A nanobody against a BrnT family toxin

A phenylalanine stands among the charged side chains of a helix on the target, a BrnT family toxin from Verrucomicrobiota (the sequence may be a single domain). Beside this helix lie largely nonpolar strands and a loop.

Target sequence: MEFDWINSPAGLGDLTPREVEETFEDPFSIRLLPELDDSSDARYFILGRAVSGKLLFTVFWTDGKRYRIIQSRVMTEAEAGFYERKNAELNN

Starting nanobody: QVQLQESGGGLVQAGGSLRLSCAASGTISSILYSGWYRQAPGKERELVAGIESSGSTRYADSVKGRFTISRDNAKNTVYLQMNSLKPEDTAVYYCAVFVLLSTPTGELEEYWGQGTQVTVSS

Folding the sequences together gives this model.
């Protein structure tokens, strides 16, 4: 509905579009914006958990209405550690 | 890789102020998150203050109104201004950063400083 997959499938490897979309619905997801974000074409990062439990790192573009996935992969150990710690801090 | 240099700690009387600095250097494309953490003897390390690349900040309840986190993006440096210090603020303070490395793969990595002692005497 708000995802644009027509131009993105090569960036997923073995992941499915559904798995990636699920991470955007993760209530514990962490959305990160690069320090130098001064345009509507800025690329964003999301760290999120799919329903299967996979922890995904996803690069995307958005204009606020549409989301275009540029690439997605399983989180590295460092990324997963940050995800878990930040969420532990919020849930005190 | 990335190196962190922490400074600004020391001994101060209750009611006093200190300003901690953490300068990051190395192969950094962006700093996506910076935070100050502290650990007192016999206690677990706790978040003191964090700042995201968006400018959004978060503080531990015990320091709200007394401490301020800020950053200087040109210097890749994060600061913690600590006012109205109390003996219970005594701890080792650690800087942490979560960065996008300037590599073709665009990996995210987390780095921690070695810590700086803050001692607040009554």
């Amino acid at each position: 509905m708000e995802f644009d997959w027509i131009n993105s499938p090569a960036g997923l490897g073995d992941l499915t579009p559904r798995e990636v979309e699920e991470t955007f619905e993760d209530p514990f997801s962490i959305r990160l914006l690069p320090e130098l974000d001064d345009s509507s074409d800025a690329r964003y990062f999301i760290l999120g958990r799919a329903v299967s439990g996979k922890l995904l790192f996803t690069v995307f573009w958005t204009d606020g209405k549409r989301y275009r996935i540029i690439q997605s992969r399983v989180m590295t150990e460092a990324e997963a550690g940050f995800y878990e710690r930040k969420n532990a801090e919020l849930n005190n | 890789q990335v190196q962190l240099q922490e400074s600004g700690g020391g001994l101060v009387q209750a009611g006093g102020s200190l300003r901690l600095s953490c300068a990051a250097s190395g192969t950094i494309s962006s700093i996506l998150y910076s935070g100050w953490y502290r650990q007192a003897p016999g206690k677990e390390r706790e978040l003191v203050a964090g700042i995201e690349s968006s400018g959004s900040t978060r503080y531990a309840d015990s320091v709200k109104g007394r401490f301020t986190i800020s950053r200087d993006n040109a210097k890749n440096t994060v600061y913690l201004q600590m006012n109205s210090l109390k003996p219970e603020d005594t701890a080792v303070y650690y800087c942490a950063v979560f960065v996008l490395l300037s590599t073709p793969t665009g990996e995210l990595e987390e780095y921690w400083g070695q810590g700086t002692q803050v001692t607040v005497s009554s």

All structures and binding effects here are model predictions, and experiments might show otherwise. Numbering is sequential along each chain, following no antibody scheme. Each design mutates the current lead, initially the starting nanobody, and is compared with it.

1. Ser30→Gly removes a CDR1 side chain that rests against Pro34 in the target's loop. If we introduce it, we see much looser predicted binding. No reliable pose emerges. Glycine may both forfeit the contact and make CDR1 too flexible.

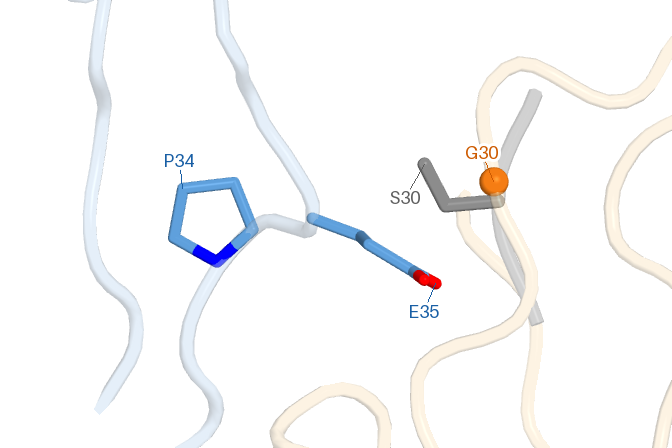
Ser30→Gly near target Pro34 and Glu35, with the old side chain gray, the new residue orange and the target blue. The close-ups each come from a single predicted structure, whose polar contacts are dashed; the text follows the consensus of the predictions, so the two can differ.

2. Tyr33→Pro replaces a CDR1 ring that lies against the target helix at Phe82 and Lys86 and hydrogen-bonds to the lysine. The takeaway is that predicted binding deteriorates sharply. The binder's placement becomes uncertain. Proline lacks tyrosine's reach and may also distort the backbone.

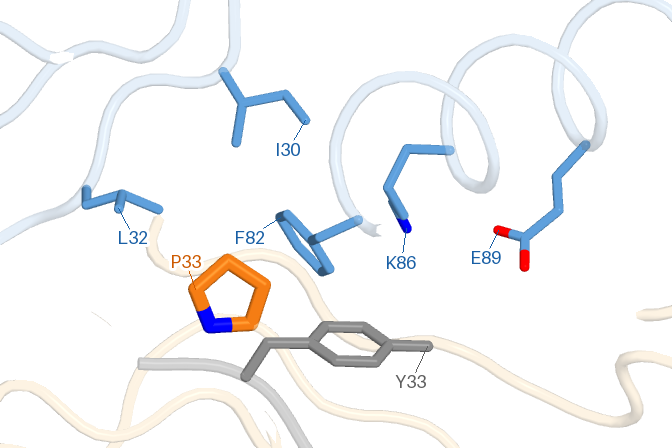
Tyr33→Pro near target Phe82 and Lys86.

3. Leu100→Tyr enlarges a CDR3 residue that touches Phe45 on a target strand. Introducing it lowers the predicted affinity. There is no dependable pose to inspect, but a long, rigid ring with a polar tip may fit this nonpolar spot less well than leucine.

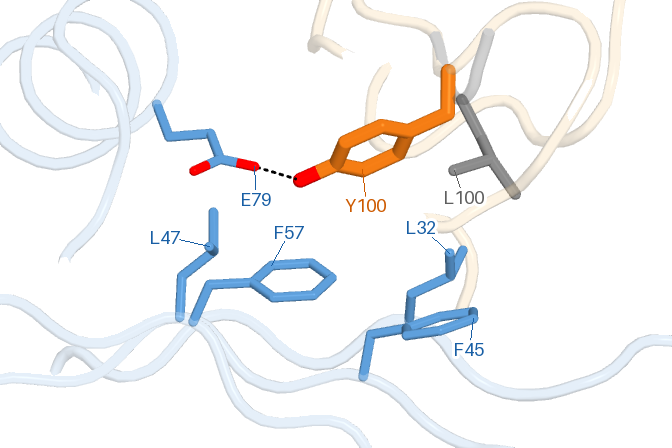
Leu100→Tyr near target Phe45, Leu47 and Phe57.

4. Tyr33→Arg puts a positive charge in place of the ring touching target Phe82 and Lys86. Against the current lead, this variant's predicted affinity is far lower. No convincing complex forms. The aromatic contact is presumably missed, and the target's lysine may repel arginine.

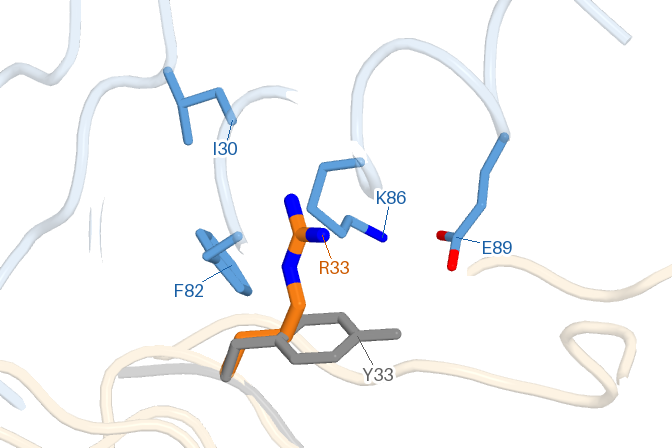
Tyr33→Arg, overlaid on the earlier design's pose, near target Phe82, Lys86 and Glu89.

5. Gly106→Leu adds a side chain where CDR3 only grazes target Phe57. With this mutation, we see much tighter predicted binding. The leucine lightly touches target Phe45, Phe57, Val59, Gln71 and Arg73, probably covering strand surface that glycine leaves bare. This design becomes the current lead.

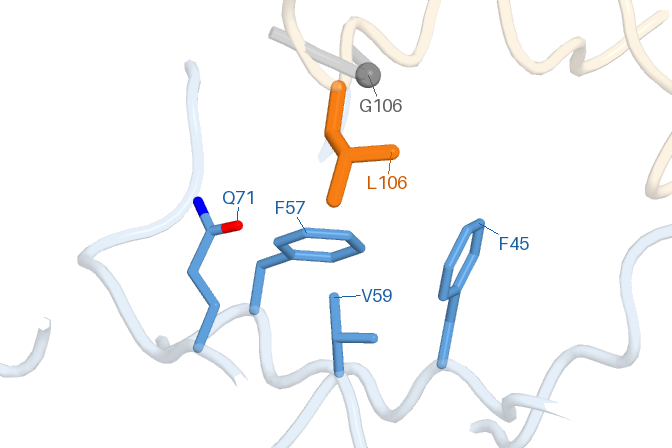
Gly106→Leu near target Phe45, Phe57, Val59 and Gln71.

6. Leu32→Gln, Phe98→Tyr and Leu108→Asn add polarity at three nonpolar positions. Binder Leu32, in CDR1, touches target Leu32, Pro34 and Phe45. In CDR3, Phe98 meets target Leu32, Leu47, Glu79 and Phe82, while Leu108 meets target Phe45, Phe57 and Glu79. Together, the mutations make predicted binding deteriorate greatly. The pose is unresolved. Burying polar groups without partners is a likely cost, though no single mutation can be blamed.

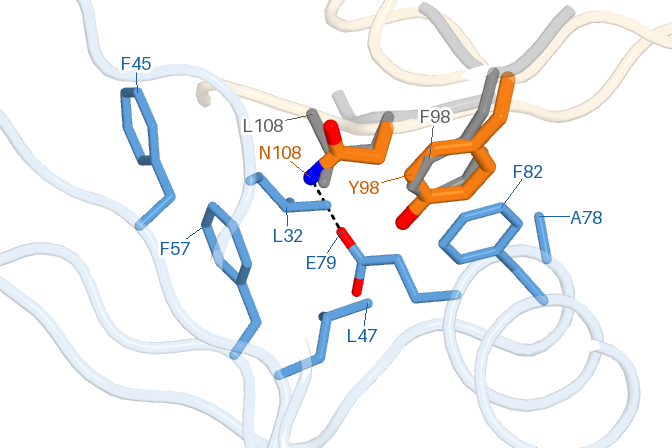
Phe98→Tyr and Leu108→Asn near target Phe45, Leu47, Phe57 and Phe82.

7. Tyr33→Met offers a flexible, nonpolar chain in place of the ring against target Phe82 and Lys86. Introducing it greatly lowers the predicted affinity. Methionine touches target Leu32 and Phe82 but leaves Lys86. Binder Phe98 also loses target Glu79, and binder Leu108 loses target Phe45. Nonpolar character alone seems insufficient, and a broad ring may help seat the neighboring residues.

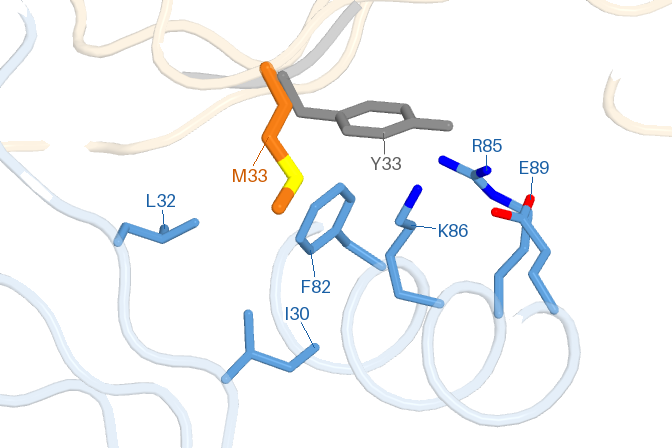
Tyr33→Met near target Leu32, Phe82 and Lys86.

8. Ser53→Thr, Phe98→Leu and Leu108→Tyr alter a CDR2 serine that hydrogen-bonds to the backbone of target Leu33, along with two CDR3 residues spanning the target's strands and helix. The variant's computed affinity is far below the current lead's. No trustworthy pose results. Moving a ring from position 98 to 108 may spoil the fit, but the threonine could also contribute.

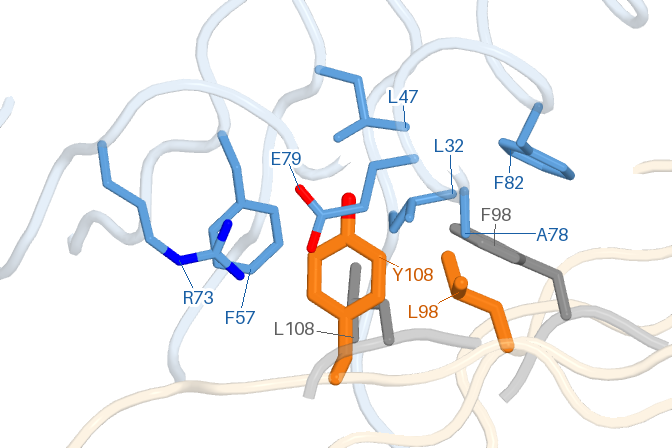
Leu108→Tyr and Phe98→Leu near target Leu47, Phe57, Glu79 and Phe82.

9. Ser29→Tyr, Ser30→Arg and Pro104→Val come together. Of the old residues, only Ser30 steadily engages the target, touching Pro34 and, in the current lead, hydrogen-bonding to the Glu35 backbone. If we introduce all three, we see looser predicted binding. Arg30 still touches target Pro34 and bonds to its backbone instead, Tyr29 brushes the same loop, and Val104 makes no lasting contact. These modest shifts do not clearly explain the decline.

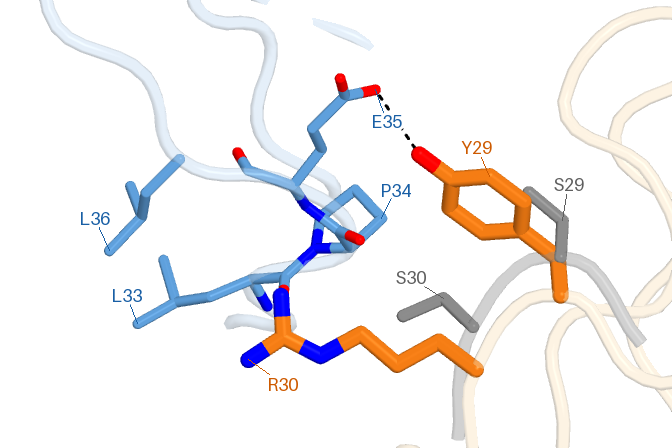
Ser30→Arg and Ser29→Tyr near target Pro34 and Glu35.

10. Ser34→Ala in CDR1 accompanies Thr57→Leu and Arg58→Glu in CDR2. Only Arg58 has steady target contacts, with Leu90 and the backbone of Glu89. The takeaway is that predicted binding holds about steady. Glu58 forms a salt bridge with target Lys86, binder Ser30 gains contact with target Glu35, and Ala34 and Leu57 remain unengaged. The new contacts may simply offset those lost. The current lead stays.

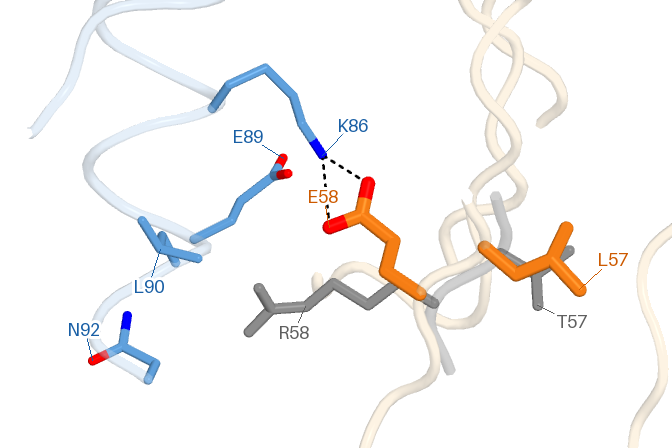
Arg58→Glu and Thr57→Leu near target Lys86, Glu89 and Leu90.

11. Ser102→Asp adds a negative charge at a CDR3 position with no regular target partner. Introducing it keeps the predicted affinity roughly unchanged. Aspartate finds no partner either and probably faces solvent, so the mutation is not carried forward.

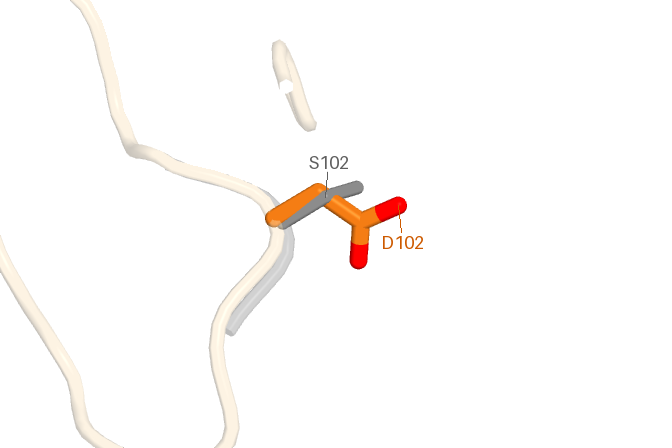
Ser102→Asp, with no target residue close enough to be drawn.

12. Glu52→Tyr and Thr57→Leu replace two CDR2 residues, neither in steady contact with the target. The variant's predicted affinity is higher than the current lead's. Tyr52 settles against target Leu32, while Leu57 remains unengaged. Extra nonpolar contact from the ring is the likelier explanation, although it is not tested alone. Both mutations enter the current lead.

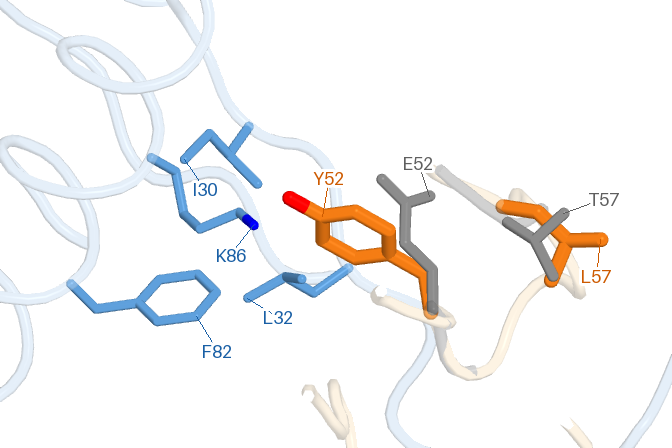
Glu52→Tyr and Thr57→Leu near target Ile30, Leu32 and Phe82.

13. Leu32→Phe enlarges the binder residue nestled against target Leu32, Pro34 and Phe45. When we introduce it, we see much looser predicted binding. The ring trades target Pro34 for Leu33. Binder Tyr52 loses target Leu32, binder Leu108 loses target Phe45, and the hydrogen bond from framework Tyr37 moves from target Arg85 to Lys86. The extra bulk appears to shift the surrounding interface.

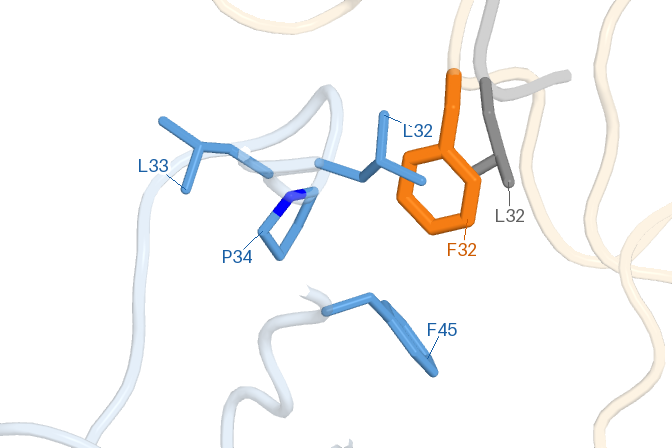
Binder Leu32→Phe near target Leu32, Leu33, Pro34 and Phe45.

14. Leu106→Gly reverts a residue that now lies against target Phe45 and Phe57 and hydrogen-bonds through its backbone to target Arg73. Here, predicted binding deteriorates. Glycine holds none of these contacts. Since even the backbone bond disappears, leucine may steady CDR3 as well as cover the two rings.

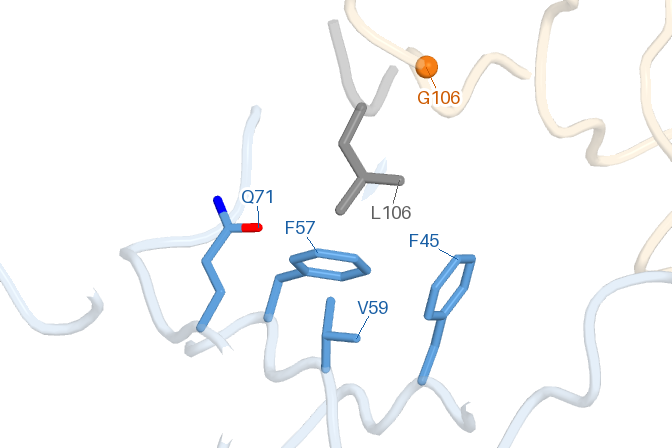
Leu106→Gly near target Phe45, Phe57 and Val59.

15. Leu32→Met, Tyr52→Asp and Phe98→Ala change three binder residues that converge on target Leu32, with Phe98 also reaching target Glu79 and Phe82. Introducing them sharply lowers the predicted affinity. Met32 trades target Pro34 for Leu33, Asp52 disengages, and Ala98 keeps only target Phe82. Binder Leu108 leaves target Phe45 and Phe57 for the helix, and binder Glu107 meets target Thr76. Removing two rings plausibly hollows out the interface, though the separate effects are unknown.

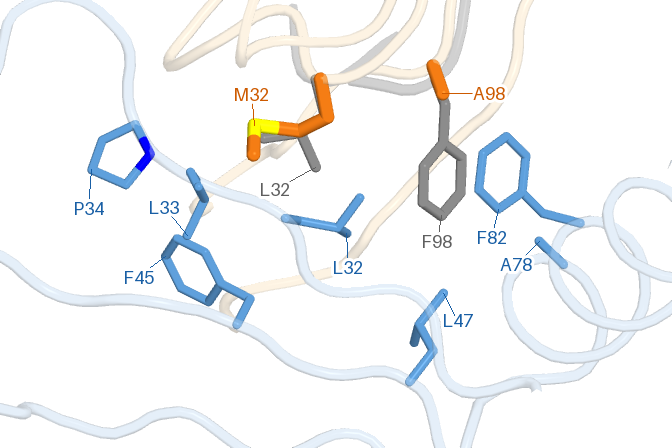
Binder Leu32→Met and Phe98→Ala near target Leu32, Phe45 and Phe82.

16. Tyr33→His, Tyr52→Leu and Leu108→Arg replace residues that touch, respectively, the target's Phe82 and Lys86, its Leu32, and its Phe45, Phe57 and Glu79. This variant has far lower computed affinity than the current lead. Its pose cannot be assigned with confidence. A charge beside the target's phenylalanines may be costly, as may shrinking both tyrosines.

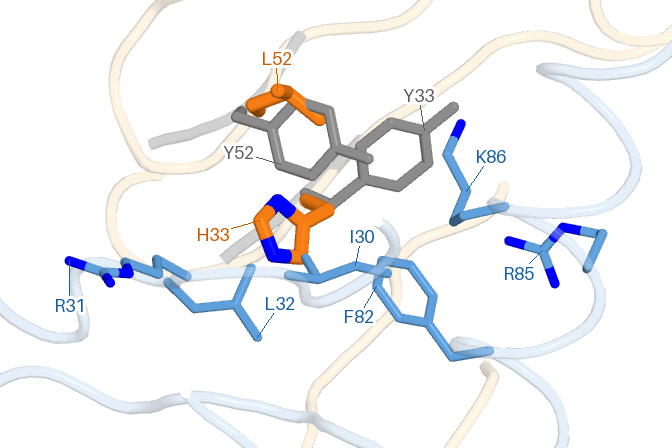
Tyr33→His and Tyr52→Leu, overlaid on the earlier design's pose, near target Leu32, Phe82 and Lys86.

17. Tyr52→Phe and Phe98→Met remove a hydroxyl and a ring from two binder residues that share target Leu32. If we introduce them, we see much looser predicted binding. Phe52 keeps that contact and adds target Lys86, but Met98 retains only target Phe82. Amid other shifts, binder Leu108 loses target Phe45, and framework Trp112 loses target Arg85. The missing ring at position 98 is a plausible cause, but it is not isolated.

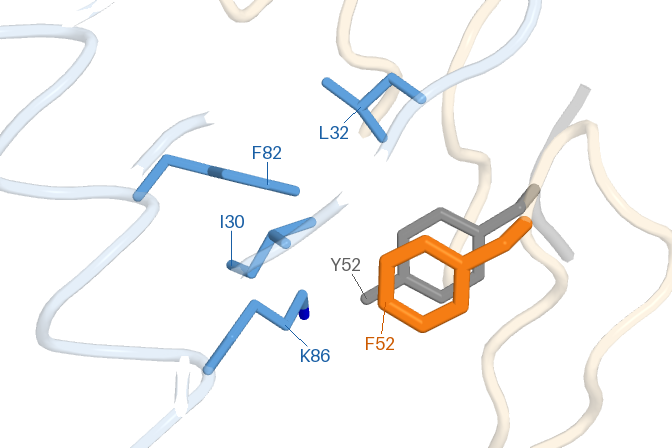
Tyr52→Phe near target Ile30, Leu32 and Lys86.

18. Tyr33→Trp, Arg58→Glu and Pro104→Glu enlarge the ring against target Phe82 and Lys86 and add acids at two positions without steady contacts in the current lead. The takeaway is that predicted binding improves. Trp33 touches only target Phe82, while Glu58 forms a salt bridge with target Lys86 despite lying near the like-charged Glu89. Glu104 stays free, and binder Tyr52 gains target Ile30. Tryptophan may cover the phenylalanine while glutamate takes over the lysine, but no mutation can be credited alone. All three enter the current lead.

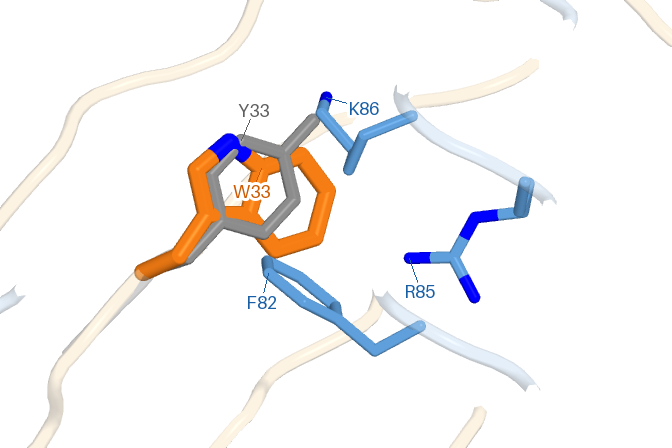
Tyr33→Trp near target Phe82, Arg85 and Lys86.

19. Ser53→His, Phe98→Glu and Glu109→Leu alter the serine against target Leu33 and Glu35, the ring between the target's strands and helix, and a CDR3 residue skimming target Ala78. Introducing them greatly lowers the predicted affinity. No credible pose remains. An acid among nonpolar residues and beside target Glu79 is probably unfavorable, although the other mutations may contribute.

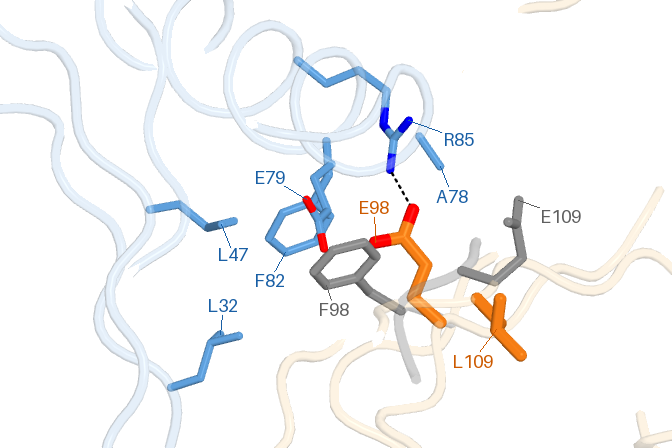
Phe98→Glu and Glu109→Leu near target Leu32, Ala78, Glu79 and Phe82.

Design 18 is the best overall, with a confidently modelled interface and predicted binding far better than at the start. It carries Tyr33→Trp, Glu52→Tyr, Thr57→Leu, Arg58→Glu, Pro104→Glu and Gly106→Leu.

Final nanobody: QVQLQESGGGLVQAGGSLRLSCAASGTISSILWSGWYRQAPGKERELVAGIYSSGSLEYADSVKGRFTISRDNAKNTVYLQMNSLKPEDTAVYYCAVFVLLSTETLELEEYWGQGTQVTVSS

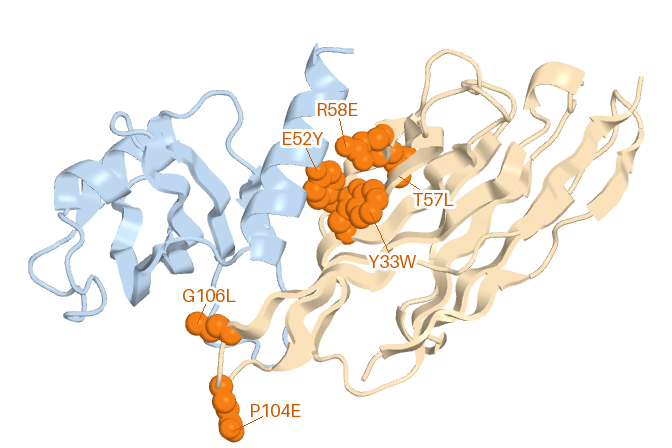
The final complex, with the target pale blue, the binder pale orange and side chains that differ from the start as orange spheres.

For this target, the predictions favor closely fitted nonpolar side chains across the strands and adjoining helix. Leucines at binder positions 32, 100, 106 and 108 surround target Phe45, with the last two also covering target Phe57. Leu106 is the one gain demonstrated in isolation. A large aromatic residue, tyrosine or tryptophan, suits binder position 33 against target Phe82. Binder Phe98 and Tyr52 also appear favored around target Leu32, though they are only varied alongside other positions.

Polar contacts border this core. Binder Ser30 and Ser53 bond to the backbone of the target's loop, while binder Glu58, Glu110 and Tyr37 pair with target Lys86, Arg85 and Glu89, respectively. A new salt bridge does not guarantee a predicted gain. The predictions argue against glycine at binder positions 30 and 106, rings at 32 and 100, proline, arginine or methionine at 33, and combinations that shrink the core's side chains or make them polar.